Mutating a minibinder against a bacterial abasic site processing protein

The target is a bacterial abasic site processing protein.

Target sequence: MCNEYRLERSLDELLQEFSQLRIPLEWEGGAPNLEPRVSIRPTDRAPVIVGQDGAAVLKQLAWGFPRPKGGPVINFRSEGRQFPNGRCLIPADGFYEFTGTKSPKSKWLFEGAEGPLFAIAGLIREDRFTMLTCAPGPDIAPYHDRQIVILPKKDWAAWLGPPEEQPPIGPLPAGSLTVTQVR

Starting binder sequence: SNVEEWKKFMRWYVNQIGDLFGLLYILLESYEDLDVEEARAIIEFLIKKFKKIKVSKKQAEEIKEAVEKLKEIAKRKGDDLEKELQELYDLFN

All structures and outcomes here come from computational prediction, not from laboratory measurement.

Problem 1. The starting binder is the first working design. What do Y13R and I17T do to it?

Solution. The modelled interaction gets much weaker. Binder Tyr13 and Ile17 both rest against target Phe76, and the variant cannot be placed reliably. Polar replacements probably suit that aromatic ring poorly.

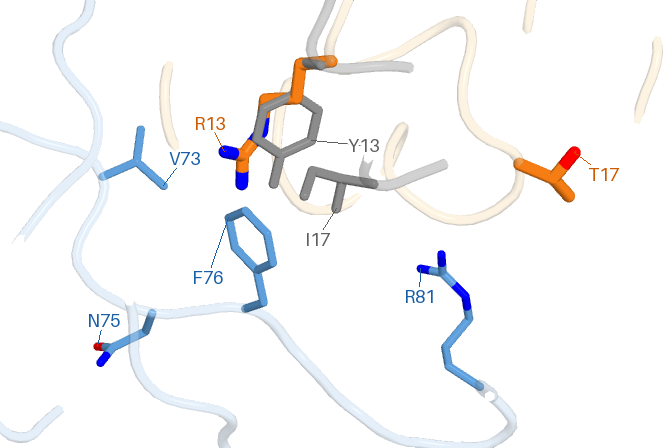
I17T and Y13R overlaid on the earlier pose near target Phe76 and Arg81, with old side chains gray, new ones orange and target residues blue. In every panel, a dashed line is a polar contact in that particular model; the description keeps to bonds found in a majority of the models.

Problem 2. How does the binder fare with G18A, L34F and E38K?

Solution. The calculation strongly disfavors them and finds no dependable binding arrangement. Binder Gly18 and Leu34 only graze the target, whereas Glu38 forms a salt bridge with target Lys69. Reversing that charge plausibly turns attraction into repulsion.

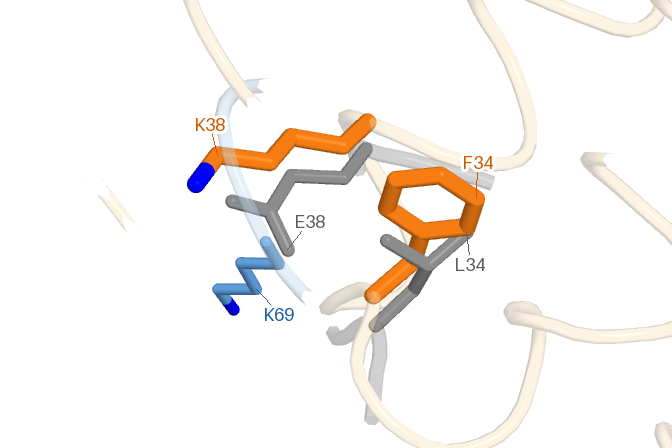
E38K and L34F overlaid on the earlier pose beside target Lys69.

Problem 3. What follows from Q16D and S30D?

Solution. The modelled interaction gets stronger, and this variant becomes the working design. Where binder Gln16 hydrogen-bonds to target Arg125, Asp16 makes a salt bridge, also touching target Pro84 and hydrogen-bonding to Asn85. In helix 2, binder Asp30 replaces a marginal serine contact with a salt bridge to target Arg67. Either new charge pair could help. The binder also shifts, and its Ile17 leaves target Phe76.

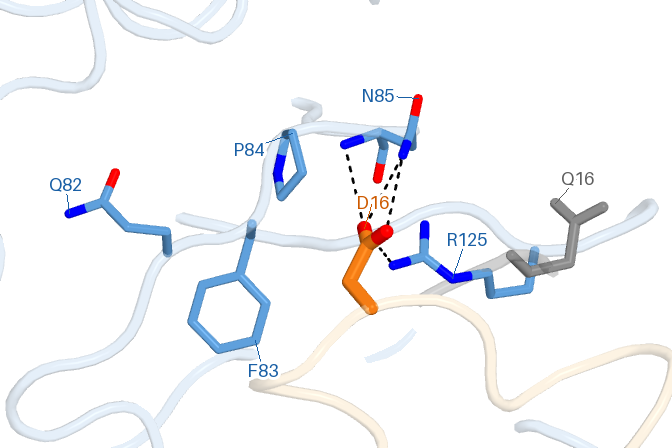
Q16D near target Pro84, Asn85 and Arg125, with the old binder overlaid on the new pose.

Problem 4. What is the effect of F9L with Y25D?

Solution. The calculation strongly favors the pair, and both are carried forward. Binder Tyr25 in helix 2 lies against target Arg77, while Asp25 forms salt bridges with both Arg77 and Arg81. Binder Leu9 stays on the target loop around Pro66, and binder Gln59 gains a hydrogen bond to target Gln82. Charge pairing is a likely explanation, though neither mutation is tested alone.

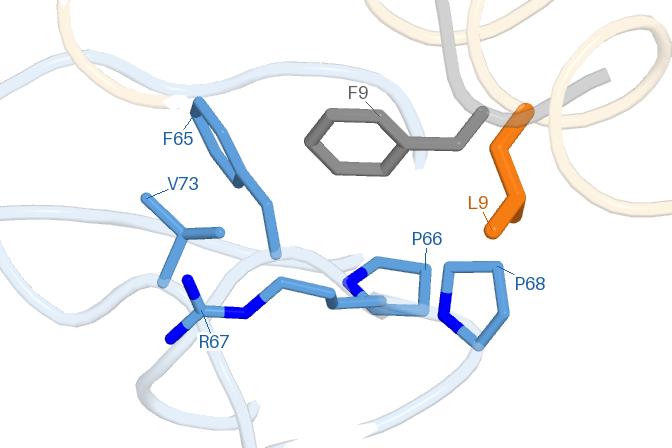
F9L beside target Phe65, Pro66, Arg67 and Pro68.

Problem 5. How do D19G, F21N and D30A compare with the working design?

Solution. The modelled interaction is far weaker, with no trustworthy placement. The mutations remove the acids that pair with target Arg125 and Arg67, along with the ring lying against Arg81. Any of these helix 2 losses could matter.

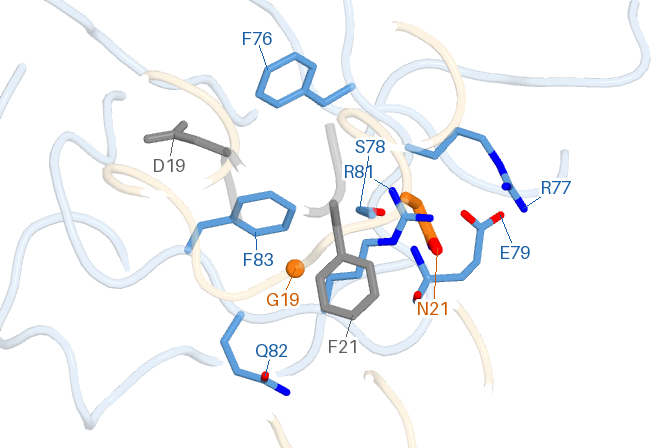
D19G and F21N overlaid on the earlier pose near target Phe76 and Arg81.

Problem 6. What happens with Y13W, I26E and Q59F?

Solution. This trial is heavily disfavored by the calculation, and its geometry is uncertain. In the working design, binder Tyr13 nestles among target Phe65, Pro66, Arg125, Glu126 and Arg128, where tryptophan may be too bulky. The other mutations put a charge in place of a hydrophobic contact with target Val73 and remove the amide that hydrogen-bonds to target Gly80 and Gln82.

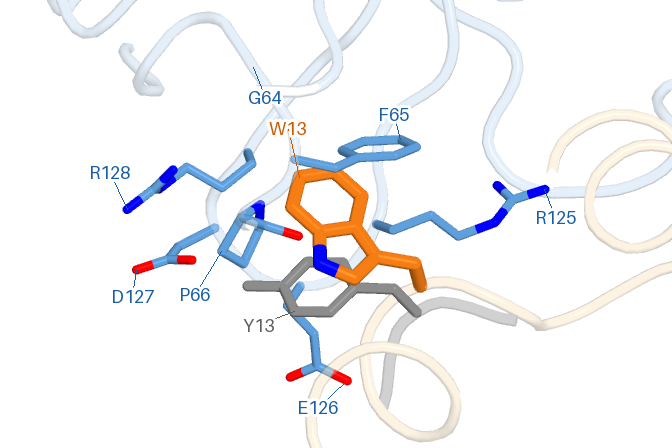
Y13W overlaid on the earlier pose among target Phe65, Pro66, Arg125 and Arg128.

Problem 7. Where do E5D, Y13R and Q59R lead?

Solution. They make the modelled interaction much weaker, leaving no reliable structure. Arginine at binder position 13 would sit near target Arg125 and Arg128, which may repel it. Shortening binder Glu5 beside target Pro68, or replacing binder Gln59, could also contribute.

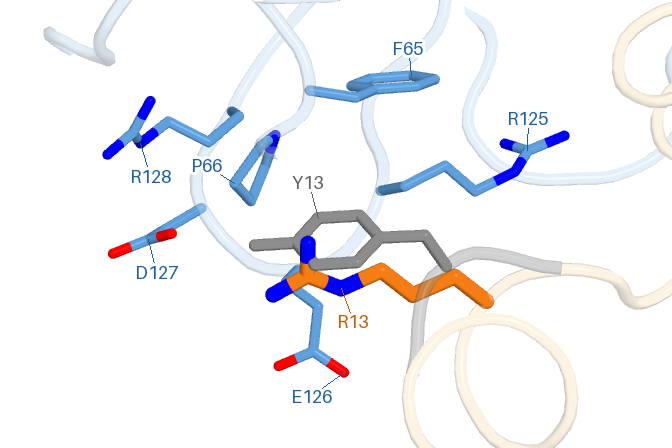
Y13R near target Phe65, Arg125 and Arg128.

Problem 8. What do N2R and Y13H do?

Solution. The calculation strongly disfavors them. Binder Arg2 touches target Pro68 just as Asn2 does. Binder His13 keeps target Phe65, Pro66 and Arg125 but no longer reaches Glu126 or Arg128, suggesting that the smaller ring underfills the site. Binder Gln59 also loses its hydrogen bond to target Gln82.

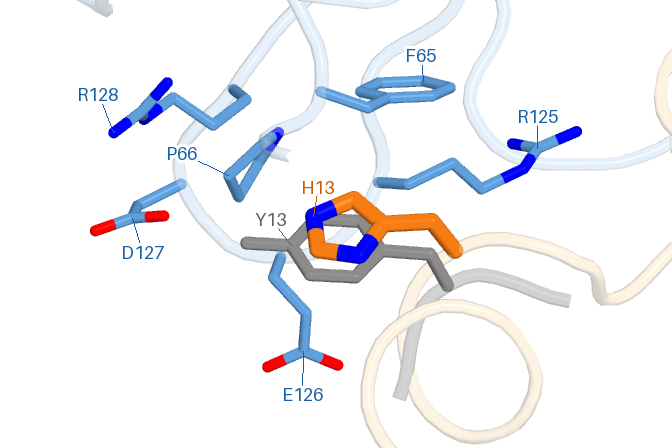
Y13H among target Phe65, Pro66, Glu126 and Arg128.

Problem 9. How do W12N, Y13R and D30E fare together?

Solution. The modelled interaction weakens sharply, and the binder has no settled position. Binder Trp12 only brushes target Glu126, so likelier causes are losing the Tyr13 ring or lengthening the acid paired with target Arg67.

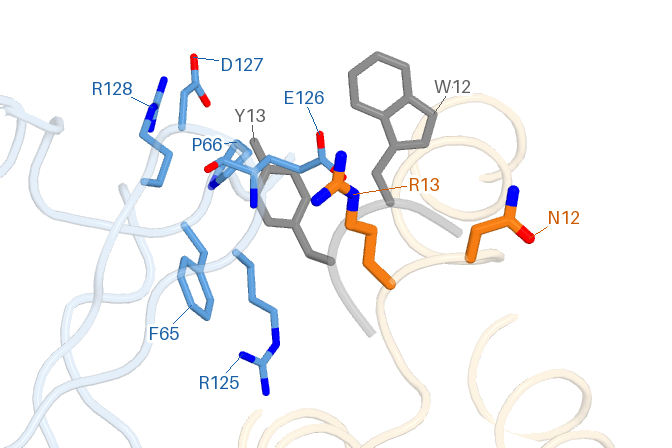
Y13R and W12N overlaid on the earlier pose near target Phe65, Arg125 and Glu126.

Problem 10. What results from D16L and D30L?

Solution. The pair is strongly disfavored by the calculation. The leucines still touch the target, but the salt bridges to its Arg125 and Arg67 and the hydrogen bonds to its Asn85 vanish. Binder Tyr13 also loses contacts while Trp12 gains some. Nonpolar contact seems a poor substitute for these acids.

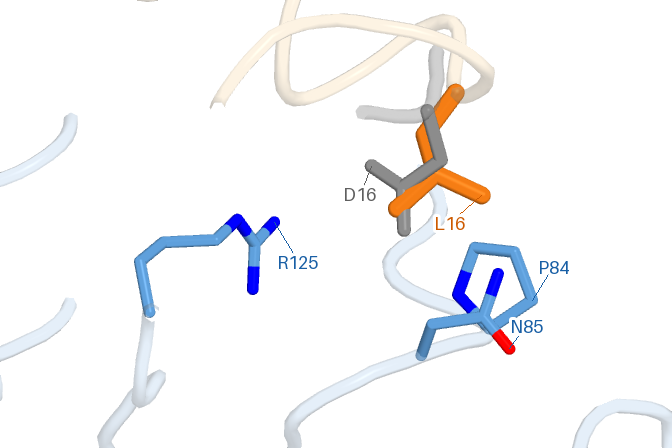
D16L beside target Pro84, Asn85 and Arg125.

Problem 11. How does the working design respond to D25N and E62D?

Solution. Its modelled interaction gets far weaker, and no credible arrangement emerges. Binder Asp25 pairs with target Arg77 and Arg81, and binder Glu62 in helix 4 also pairs with Arg81. Neutralizing one acid and shortening the other probably undoes this network.

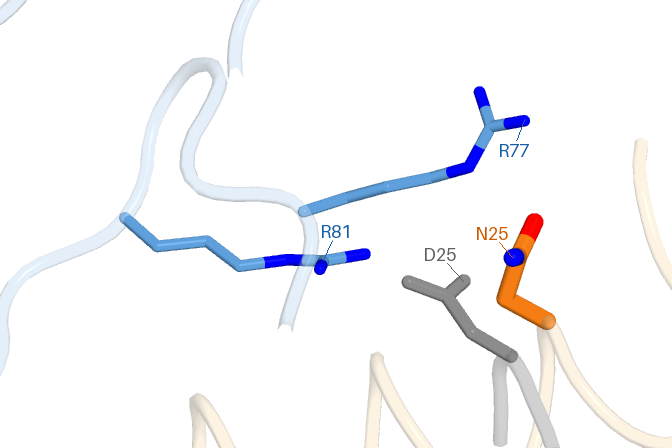
D25N beside target Arg77 and Arg81.

Problem 12. What if E62D comes with F21L instead?

Solution. The modelled interaction gets weaker. Binder Leu21 lies against target Arg81 as Phe21 does, but Asp62 loses the salt bridge to it. The shorter acid apparently cannot reach, and a new bridge from binder Glu29 to target Arg77 does not seem to compensate.

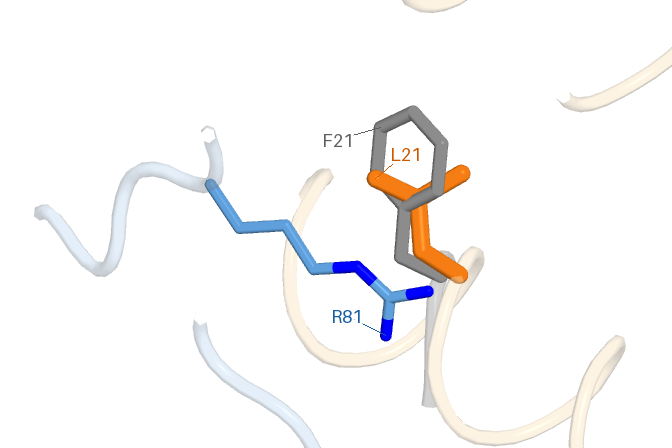
F21L beside target Arg81.

Problem 13. What comes of W6F and F21I?

Solution. The calculation disfavors them by a wide margin and cannot place the binder with confidence. Binder Trp6 covers target Arg67 and Pro68, which a smaller ring may do less well. Isoleucine, branched near the backbone, may also fit helix 2 poorly beside target Arg81.

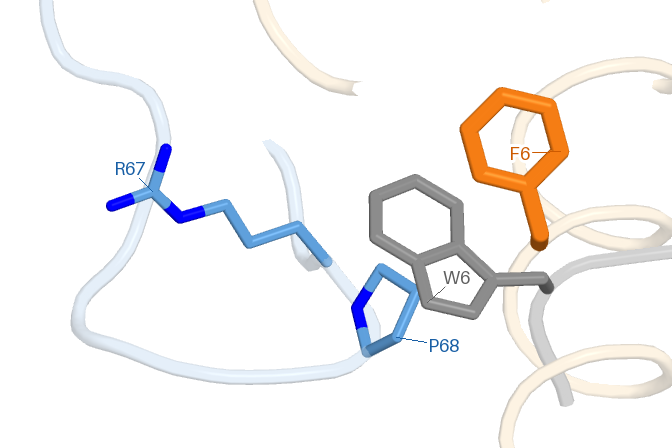
W6F beside target Arg67 and Pro68.

Problem 14. What is the outcome of L9Y and N15H?

Solution. The modelled interaction is essentially unchanged, so the working design stays. Binder Tyr9 adds contact with target Phe65, His15 remains peripheral like Asn15, and binder Ile26 leaves target Val73. These differences may offset one another.

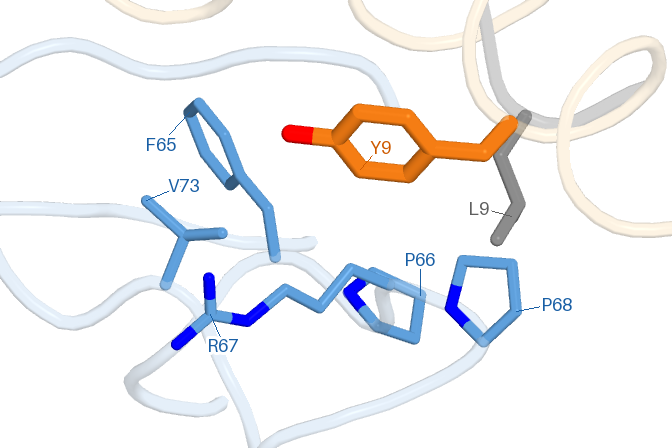
L9Y near target Phe65, Pro66, Pro68 and Val73.

Problem 15. How do N2D and D16G fare?

Solution. The modelled interaction becomes much weaker. Binder Asp2 keeps the contact with target Pro68, but Gly16 has no side chain to bond with target Asn85 or Arg125. Binder Tyr13 again loses contacts, hinting that Asp16 helps seat it.

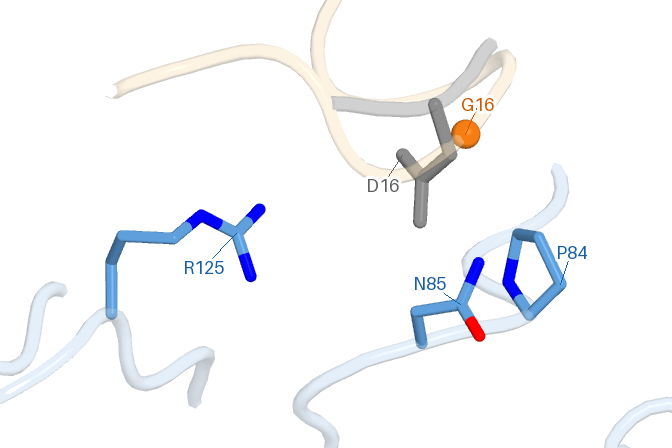
D16G beside target Pro84, Asn85 and Arg125.

Problem 16. What do L9F, W12L and F21L do together?

Solution. The calculation favors them, and all three enter the working design. Binder Phe9 adds target Phe65 to its loop contacts, and binder Leu12 settles against target Glu126, which Trp12 only skims. Binder Leu21 keeps contact with target Arg81. A closer fit along helix 1 may explain the gain, though no mutation is isolated.

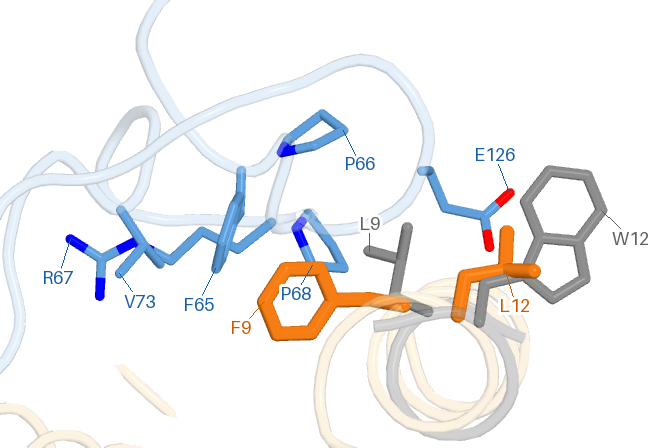
L9F and W12L near target Phe65, Pro66 and Glu126.

Problem 17. What happens with L12V and D19E?

Solution. The modelled interaction stays about level, and neither mutation is kept. Binder Val12 still touches target Glu126, while binder Glu19 preserves the salt bridge to target Arg125 and adds contact with Phe76. Both positions appear to tolerate these similar side chains.

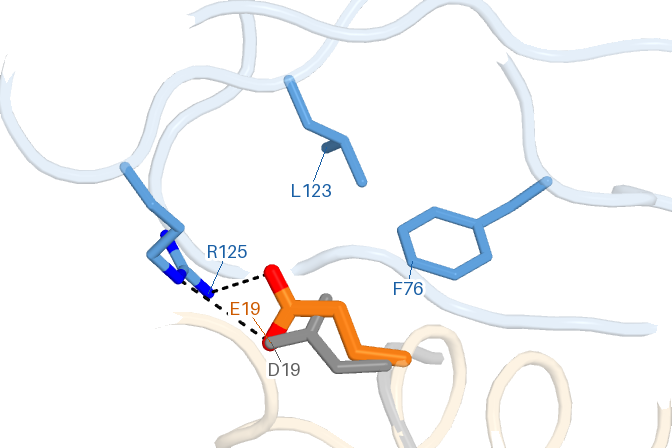
D19E near target Phe76, Leu123 and Arg125.

The best design overall comes from trial 16, with a modelled interaction far stronger than the starting binder's. It carries W12L, Q16D, F21L, Y25D and S30D, with position 9 back at phenylalanine.

Final binder sequence: SNVEEWKKFMRLYVNDIGDLLGLLDILLEDYEDLDVEEARAIIEFLIKKFKKIKVSKKQAEEIKEAVEKLKEIAKRKGDDLEKELQELYDLFN

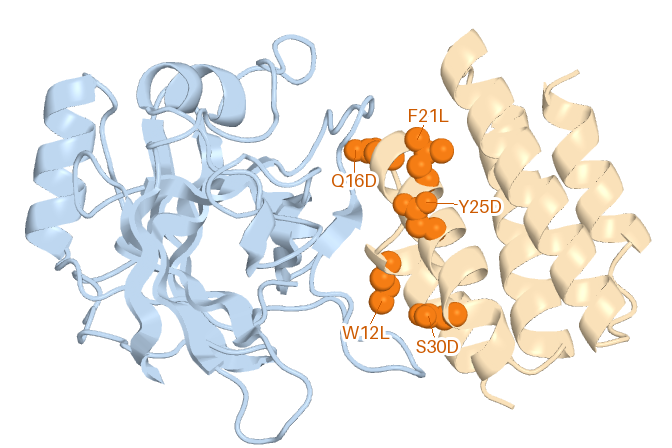
The final complex, with the target pale blue, the binder pale orange and side chains that differ from the start as orange spheres.

Against this target, the predictions favor acids facing its basic side chains. Binder Asp16 and Asp19 meet target Arg125, binder Asp25 meets Arg81, binder Asp30 meets Arg67, and binder Glu38 meets Lys69. Glutamate also seems acceptable at binder position 19 and preferable to aspartate at 62.

They also favor aromatic side chains on helix 1 against the target loop from Phe65 to Pro68, namely binder Trp6, Phe9 and Tyr13, although position 9 also accommodates leucine or tyrosine. Binder Leu12, Leu21 and Ile26 supply further nonpolar contact. Because the mutations come in groups, these preferences are inferences. The predictions argue against replacing binder Tyr13, shrinking Trp6, removing the charge at 16, 25 or 30, and reversing it at 38.